# Antibody Fv variants against a DUF5615 domain-containing protein

The binder covered a patch of loops and helices on a DUF5615 domain-containing protein from Actinomycetes. A loop of leucine, serine, threonine and proline ran through the patch, which also held several acidic side chains, a methionine and a phenylalanine.

Target sequence: MTGTRRARLLLDEMLSGTIAARLRDHNLDVTAVVEEPALLSTPDEDLLAFATDQRRVLVTINIADFAPIANDWRRVGRTHHGLVYVANRTFPQDRSFVGAITNALVSLCASGAAPRPGTEVFLARLDGRTGRGAVKD

Starting Fv: VH: QVQLVQSGAEVKKPGASVKVSCKAFGYTFTEYVMHWVRQAPGQGLEWVGWINPKFDATNYAQKFQGRVTMTRDTSISTAYMELSRLRSDDTAVYYCARTAEKGPALAIWGQGTMVTVSS VL: DIQMTQSPSSVSASVGDRVTIACRASESVIDNLNWYQQRPGKAPQLLIYAADKLQSGVPSRFSGSGSGTDFTLTINSLQPEDFATYYCQQVIPQRATFGGGTKLEIK

The predicted pose of the binder on its target:
């Protein structure tokens, strides 16, 4: 067991509980905002603070809101516990979205490529076939 | 028992404001988001906005931006919706509704408050 | 904002019938889709959440299906108390949007 290489995740409210459930089936420690009433509609900076306090990597499609917050934190010496950005052009929200996100996050965590504290990564598609056509359900 | 109890019916003239209250019972008020939804006579449901009582954070439907204000008083577990510059087409039943135990669905609804705007 | 289109706007049916009601989103909501029942003069009540999960206390003759943009509410073996208006709602937590409603009337 390589526990020091397994990131713990917090999925923001735009990511479904189905993704969280599938990640747990792969033995990942995941909290999803949509499953926690106290976290729903939490302001973005407070959500990042919560994730940081819980030592969780925050996974979000809302890059426009979180990237400026992360930059502001860096400027004042405040360190988050890691951010994973899910770009819409990499992961279109079509029928394969849930499967593609799940597979990519499992691979990210298993490979040890999850972001370290204070760093940010863009989630890449797992399959190298054609990008869009490589998503598995 | 979880319950939302709203203030009584209001009759207003065009141009006035109305403030509807929603008092929460049987749960920790600050741990759940409160939505406001309205329904004009004979019409469908229309989302007005939400307030997160813990953070005093709000989000309003674009149609109501600039005319609606949602507030709360956590000491009495009460949410408020104020709608200003009333028009006759604001005549509706206004509901408060709380999110579910798991997820953002609206599981608990108030009884509704009829607001009538007439000359 | 995401547009929610319900069809049909009304349906007439008899006790014992099976009825399906459709809801389409203008863009994917994944499984963030809820169904509500509203009886005349009453507040709405939650029936289905997360596309296909039955709210506590709701009879098993109600079921939901779909994902992405296309969703269906099915009522098997209609009962007299099921004659009401039904609304779908997308609820991406930032904002919510209701469908126009489907009135289910007794034939």
């Amino acid at each position: 067991m390589t526990g020091t290489r397994r990131a713990r995740l917090l999925l923001d409210e735009m990511l479904s509980g189905t993704i969280a459930a599938r990640l747990r089936d792969h033995n990942l420690d995941v909290t999803a905002v949509v499953e926690e009433p106290a976290l729903l509609s939490t302001p973005d900076e407070d959500l990042l603070a919560f994730a940081t306090d819980q030592r969780r990597v925050l996974v979000t499609i809302n890059i426009a809101d979180f990237a400026p917050i992360a930059n502001d934190w860096r400027r004042v010496g405040r360190t988050h516990h890691g951010l994973v950005y899910v770009a819409n052009r990499t992961f279109p929200q079509d029928r394969s979205f849930v499967g593609a996100i799940t597979n990519a996050l499992v691979s990210l965590c298993a490979s040890g490529a999850a972001p370290r504290p204070g760093t940010e990564v863009f989630l890449a598609r797992l399959d190298g076939r054609t990008g869009r056509g490589a998503v598995k359900d | 028992q979880v319950q939302l109890v709203q203030s009584g019916a209001e009759v207003k003239k065009p141009g006035a404001s109305v403030k509807v209250s929603c008092k929460a019972f049987g749960y920790t008020f600050t741990e759940y988001v409160m939505h406001w939804v309205r329904q004009a006579p004979g019409q469908g449901l229309e989302w007005v906005g939400w307030i997160n009582p813990k953070f005093d954070a709000t989000n309003y439907a674009q149609k109501f931006q600039g005319r609606v204000t949602m507030t709360r008083d956590t000491s009495i577990s009460t949410a408020y919706m104020e709608l200003s510059r009333l028009r006759s087409d604001d005549t509706a039943v206004y509901y408060c509704a709380r999110t579910a135990e798991k997820g953002p669905a609206l599981a608990i609804w108030g009884q509704g408050t009829m607001v009538t705007v007439s000359s | 904002d995401i547009q929610m289109t319900q069809s049909p706007s009304s349906v007439s049916a008899s006790v014992g019938d099976r009825v399906t009601i459709a809801c389409r989103a203008s863009e994917s909501v994944i499984d963030n889709l809820n169904w509500y029942q509203q009886r005349p003069g009453k507040a709405p009540q939650l029936l289905i959440y997360a596309a296909d999960k039955l709210q506590s206390g709701v009879p098993s003759r109600f079921s939901g299906s779909g994902s992405g943009t296309d969703f269906t509410l099915t009522i098997n073996s209609l009962q007299p108390e099921d004659f009401a208006t039904y609304y779908c709602q997308q609820v991406i937590p930032q904002r919510a949007t209701f469908g126009g409603g489907t009135k289910l009337e007794i034939k």

All structures, and all verdicts on binding, came from computation rather than measurement. Binder residues are marked HC (heavy chain) or LC (light chain) and numbered sequentially along each chain. Each mutant was made from, and compared with, the best design so far, called the incumbent.

1. In terms of binding the target, HC Phe55→Gly with LC Asp31→Ala was predicted to make the binder inferior to the incumbent. HC Phe55 had rested against target Thr42, Pro43 and Asp46, and LC Asp31 had hydrogen-bonded to target Thr18. The mutant could not be placed reliably, and losing either the ring or the carboxylate may have been responsible.

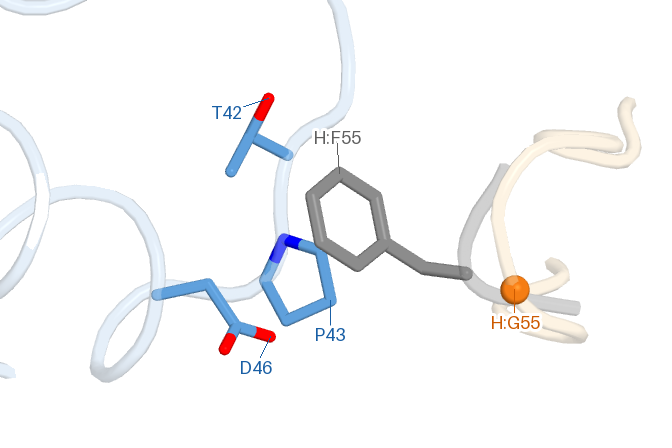
HC Phe55→Gly laid onto the earlier pose, with the old side chain in gray, the new residue in orange and target Thr42, Pro43 and Asp46 in blue. In every panel, a dashed line is a polar contact in that particular model; only those that persist from model to model count as bonds in the text.

2. In silico, HC Asn52→Val with LC Pro93→Asn lowered affinity sharply. HC Asn52 had hydrogen-bonded to the backbone of target Leu40 and Ser41, which a valine side chain cannot do, while LC Pro93 had only grazed target Glu13. No trustworthy structure emerged, and the two effects could not be separated.

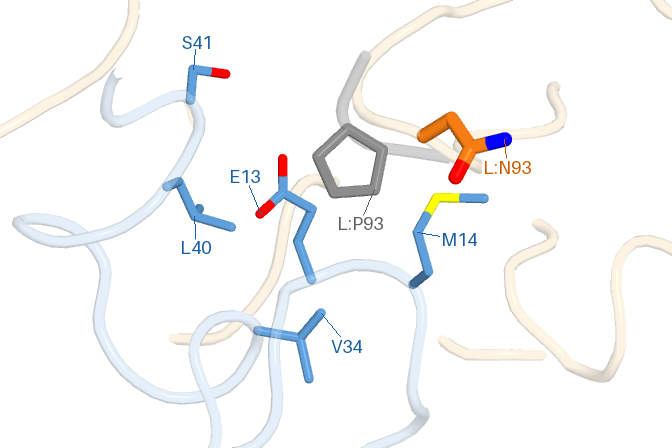
LC Pro93→Asn laid onto the earlier pose, near target Glu13 and Met14.

3. In the presence of HC Pro104→Lys, modelled binding appeared greatly diminished. The proline, in CDR-H3, had lain against target Leu40. This incumbent may have depended on the ring's packing or stiffness, but the lysine's position was too uncertain to tell.

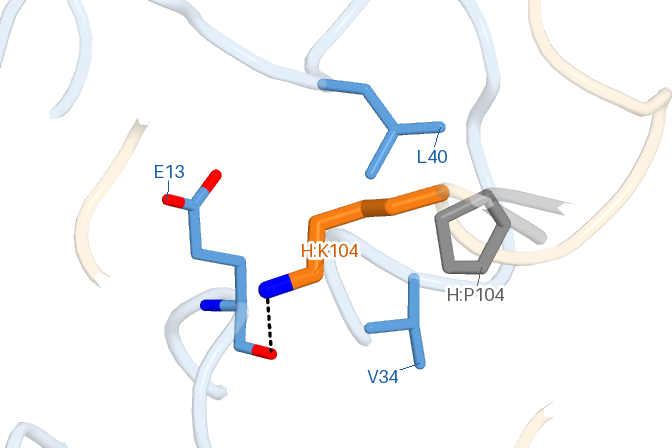
HC Pro104→Lys with target Glu13, Val34 and Leu40.

4. With HC Gly103→Trp and LC Ile30→Asn swapped in, the Fv ended up a much weaker predicted binder. HC Gly103 had made a backbone-to-backbone hydrogen bond with target Val34, and LC Ile30 had packed against target Phe97. No clear binding mode was found. Tryptophan may have crowded the backbone pairing, and asparagine probably suited the aromatic ring poorly.

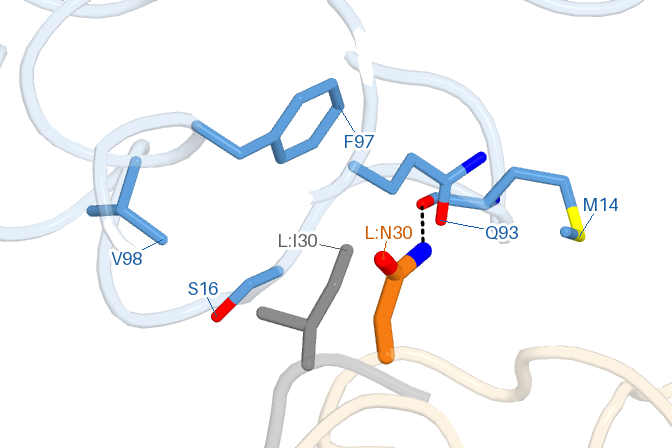
LC Ile30→Asn with target Met14, Gln93 and Phe97.

5. Against the incumbent, the mutant carrying HC Lys54→Val and HC Glu101→Leu lost heavily on computed affinity. HC Lys54 had merely brushed target Ala38, as HC Glu101 had target Glu35 and Pro37. Both changes traded a charge for a hydrophobic group, but such slight contacts did not explain the loss, and the new complex was uncertain.

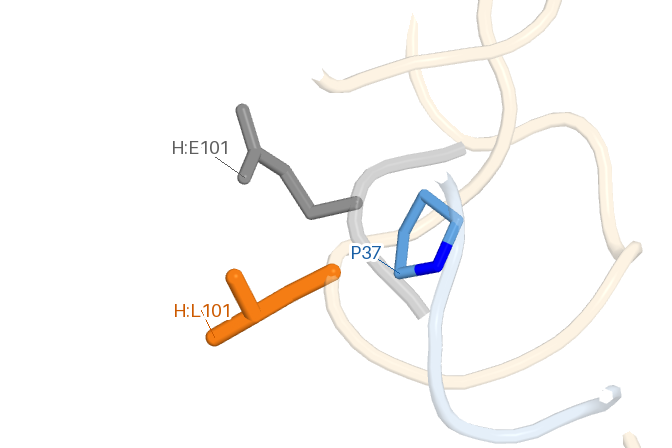
HC Glu101→Leu beside target Pro37.

6. Predicted affinity for HC Phe55→Tyr with LC Pro93→Asn was severely compromised. Tyrosine kept the ring that had covered target Thr42, Pro43 and Asp46 but added a hydroxyl, while asparagine replaced a proline at the fringe of target Glu13. Without a dependable model of the pair, neither change could be blamed individually.

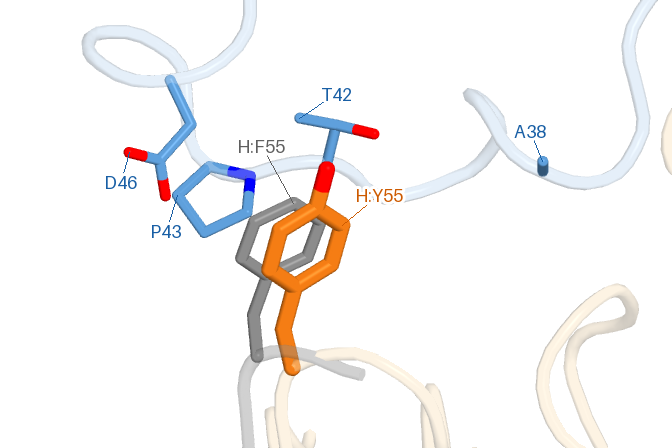
HC Phe55→Tyr with target Ala38, Thr42, Pro43 and Asp46.

7. For binding the target, LC Pro93→Gly was expected to leave the binder inferior to the incumbent. The proline's faint contact with target Glu13 offered little explanation, and the mutant had no well-defined placement. Glycine, the most flexible residue, may have loosened CDR-L3.

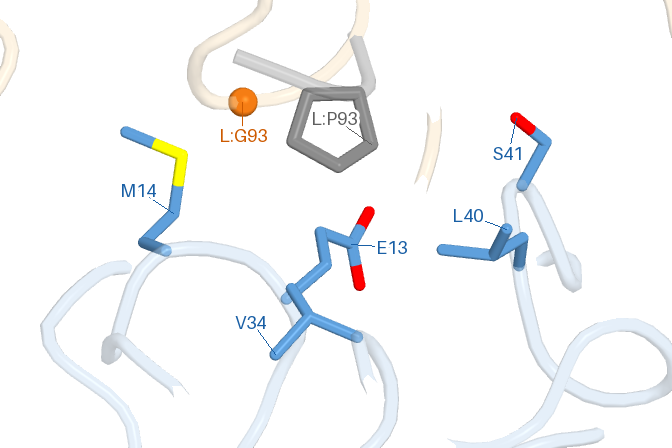
LC Pro93→Gly laid onto the earlier pose, near target Glu13 and Met14.

8. In silico, HC Phe55→Glu cut affinity steeply. It removed the aromatic surface that had met target Thr42, Pro43 and Asp46. New contacts could not be assigned, but a carboxylate here would plausibly pack less well and be repelled by target Asp46.

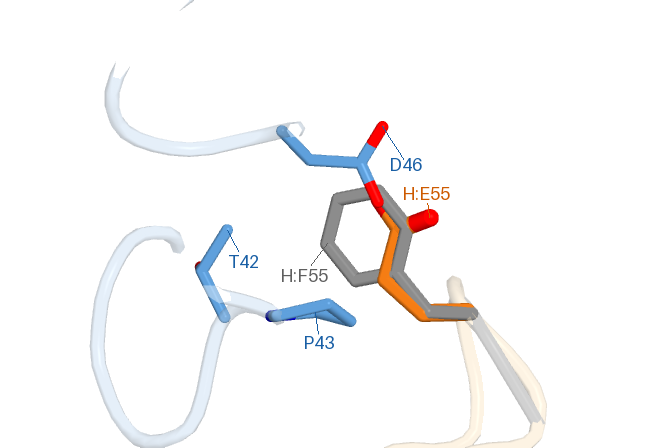
HC Phe55→Glu laid onto the earlier pose, facing target Thr42, Pro43 and Asp46.

9. With HC Lys102→Arg and LC Ile30→Ser present, computed binding appeared much diminished. HC Lys102 had only skimmed target Val34 and Glu35, and arginine preserved its charge. Losing the packing of LC Ile30 against target Phe97 seemed the likelier cause, although that change was not isolated and no reliable structure supported the idea.

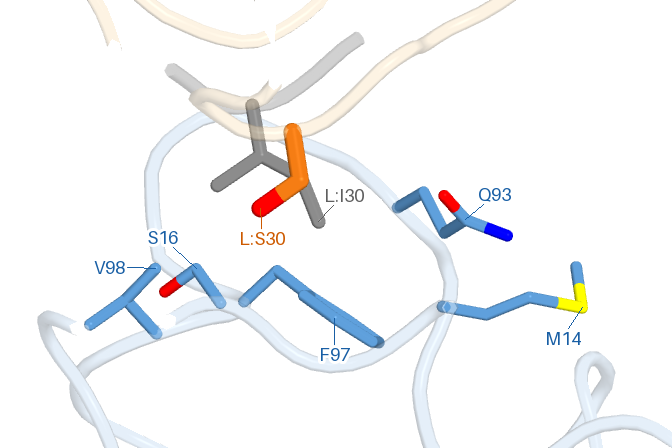
LC Ile30→Ser with target Met14, Gln93 and Phe97.

10. Swapping in HC Gly103→Leu gave a far weaker predicted binder. The mutant's geometry remained unresolved. Having no side chain probably let glycine approach target Val34 closely enough for their backbones to pair, which would also fit the result with tryptophan in mutant 4.

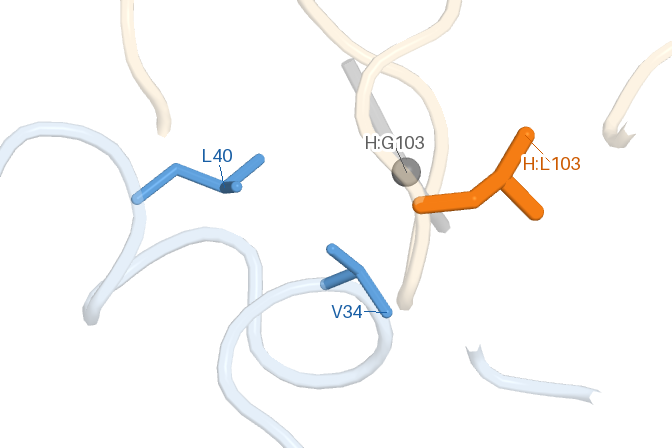
HC Gly103→Leu with target Val34 and Leu40.

11. Against the incumbent, the HC Asn52→Ser mutant lost by a wide margin on predicted affinity. No convincing complex was obtained. Serine can form hydrogen bonds but is shorter than asparagine, so it may have failed to reach the backbone of target Leu40 and Ser41.

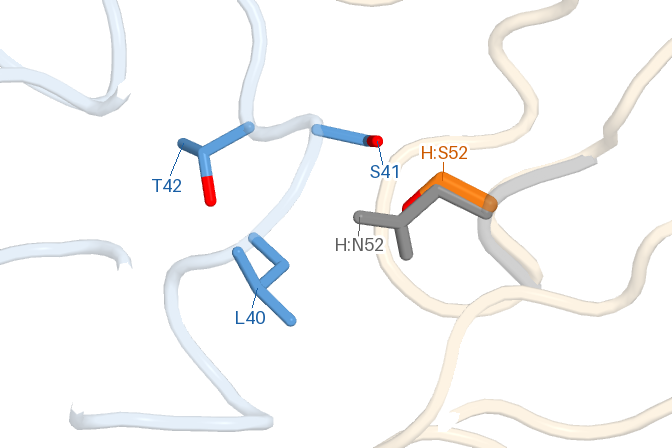
HC Asn52→Ser laid onto the earlier pose, beside target Leu40, Ser41 and Thr42.

12. For HC Glu31→Ser with HC Val33→Ala, computed affinity was badly compromised. HC Glu31 had lightly touched target Pro37 and Ala38, whereas HC Val33 had packed against target Leu40 and Ser41. Alanine may have left a gap there, but the paired changes and an uncertain structure kept the cause open. The starting design remained the incumbent.

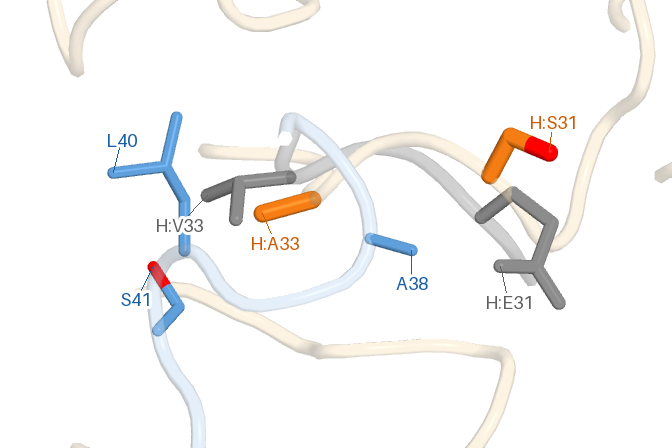
HC Val33→Ala and HC Glu31→Ser with target Ala38, Leu40 and Ser41.

13. In terms of binding the target, LC Gln94→Lys was predicted to make the binder far superior to the incumbent. The glutamine, in CDR-L3, had hydrogen-bonded to target Glu13. Lysine instead packed along that residue, hydrogen-bonded to the backbone of target Thr42 and formed a salt bridge with target Asp44. Its reach and positive charge apparently suited this acidic region, and the change was carried forward.

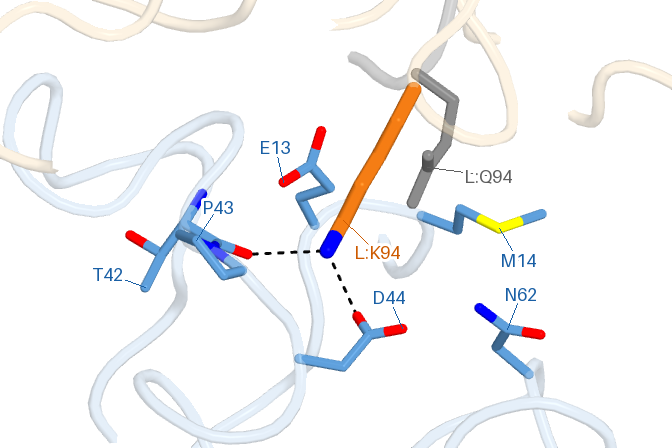
LC Gln94→Lys with target Glu13, Thr42 and Asp44.

14. In silico, HC Glu101→Arg with LC Ile30→Lys lowered affinity greatly. In the new incumbent, HC Glu101 had scarcely met target Pro37, while LC Ile30 had packed against target Gln93 and Phe97. The mutant could not be positioned with confidence and was set aside. A charge in place of that hydrophobic contact may have hurt, though the arginine could also have contributed.

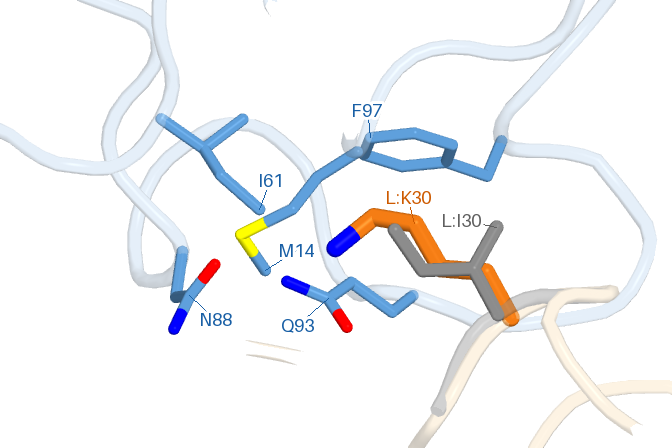
LC Ile30→Lys laid onto the earlier pose, near target Gln93 and Phe97.

15. In the presence of LC Ser28→Thr, predicted binding appeared essentially unaffected. Serine had packed against target Gln93 and hydrogen-bonded to both its backbone and its side chain. Threonine kept only the packing, suggesting that those bonds added little or that the extra methyl made up for them. The incumbent kept its serine.

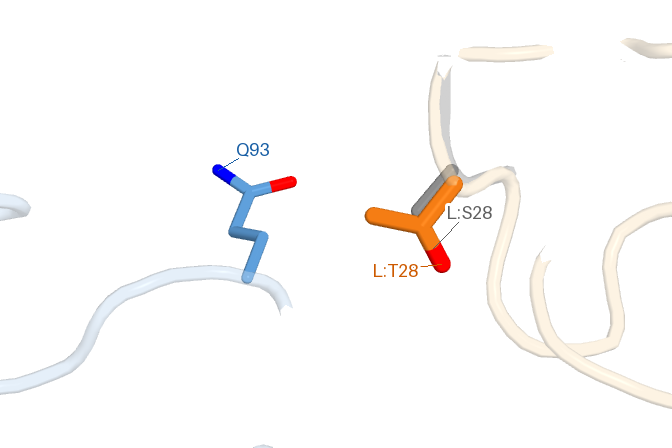
LC Ser28→Thr beside target Gln93, with the old binder laid onto the new pose.

16. With HC Trp50→His and LC Pro93→Asn swapped in, the Fv ended up a stronger predicted binder. Histidine kept the tryptophan's packing against target Ser41 and added a hydrogen bond to it. LC Asn93 lay against target Met14, as the proline had in the incumbent. Nearby, LC Lys94 gained packing against target Ser41, while HC Val33 lost its contact with that serine and HC Asn52 lost its bond to the serine's backbone. A smaller polar ring may have suited the hydroxyl, but neither change was tested alone. LC Asn93 had also appeared in mutants 2 and 6, with other partners and without LC Lys94. Both changes were carried forward.

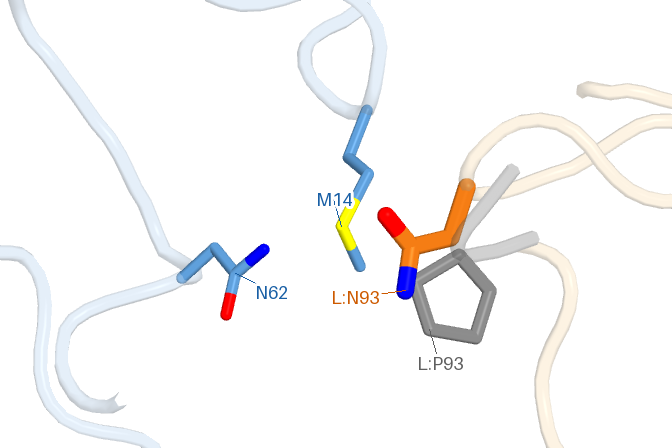
LC Pro93→Asn with target Met14 and Asn62.

17. Against the incumbent, the HC Pro104→Lys mutant won on computed affinity. By now the proline only grazed target Leu40. Lysine packed against target Glu13, Val34 and Leu40 and hydrogen-bonded to the backbone of target Glu13. Elsewhere, LC Asp31 gained packing against target Ser16, and new hydrogen bonds joined LC Asn32 to the backbone of target Met14 and LC Lys53 to target Thr18. The same change had fared far worse in mutant 3, so the changes adopted since then presumably let the interface accommodate it. It was kept.

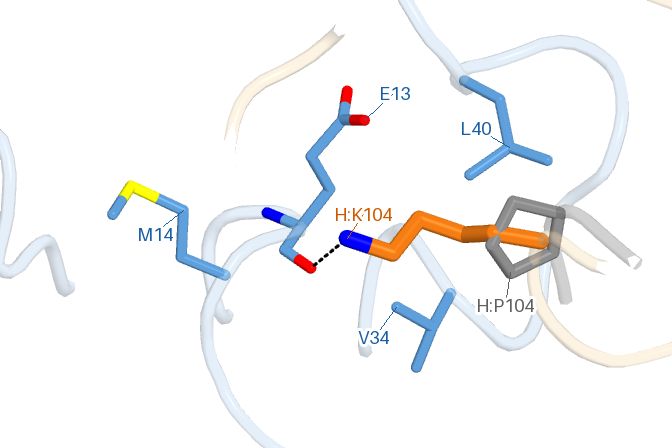
HC Pro104→Lys with target Glu13, Met14, Val34 and Leu40.

The best design overall was mutant 17, which combined HC Trp50→His, HC Pro104→Lys, LC Pro93→Asn and LC Gln94→Lys. It was predicted to bind far better than the start, and its interface was modelled with confidence.

Final Fv: VH: QVQLVQSGAEVKKPGASVKVSCKAFGYTFTEYVMHWVRQAPGQGLEWVGHINPKFDATNYAQKFQGRVTMTRDTSISTAYMELSRLRSDDTAVYYCARTAEKGKALAIWGQGTMVTVSS VL: DIQMTQSPSSVSASVGDRVTIACRASESVIDNLNWYQQRPGKAPQLLIYAADKLQSGVPSRFSGSGSGTDFTLTINSLQPEDFATYYCQQVINKRATFGGGTKLEIK

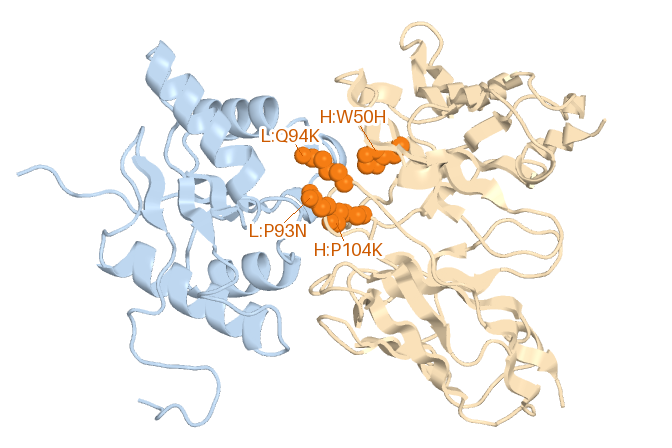
The whole final complex, with the target in pale blue, the binder in pale orange and the side chains that differ from the start as orange spheres.

The predictions favored a long, positive side chain at LC 94, where lysine reached target Asp44 and the backbone of target Thr42. With that in place, they favored HC His50, a polar ring bonding to target Ser41, together with LC Asn93 against target Met14. Lysine at HC 104, spanning target Glu13, Val34 and Leu40, helped in that background but hurt in the starting one.

They also favored keeping HC Gly103 for backbone pairing with target Val34, the amide of HC Asn52 for the backbone of target Leu40, and the ring of HC Phe55 over target Thr42, Pro43 and Asp46. Hydrophobic side chains at LC 30, against target Phe97, and HC 33, against target Leu40, seemed preferable too, though that evidence came only from paired changes. The clearest things to avoid were bulk at HC 103, a shorter side chain at HC 52, an acid at HC 55 and glycine at LC 93.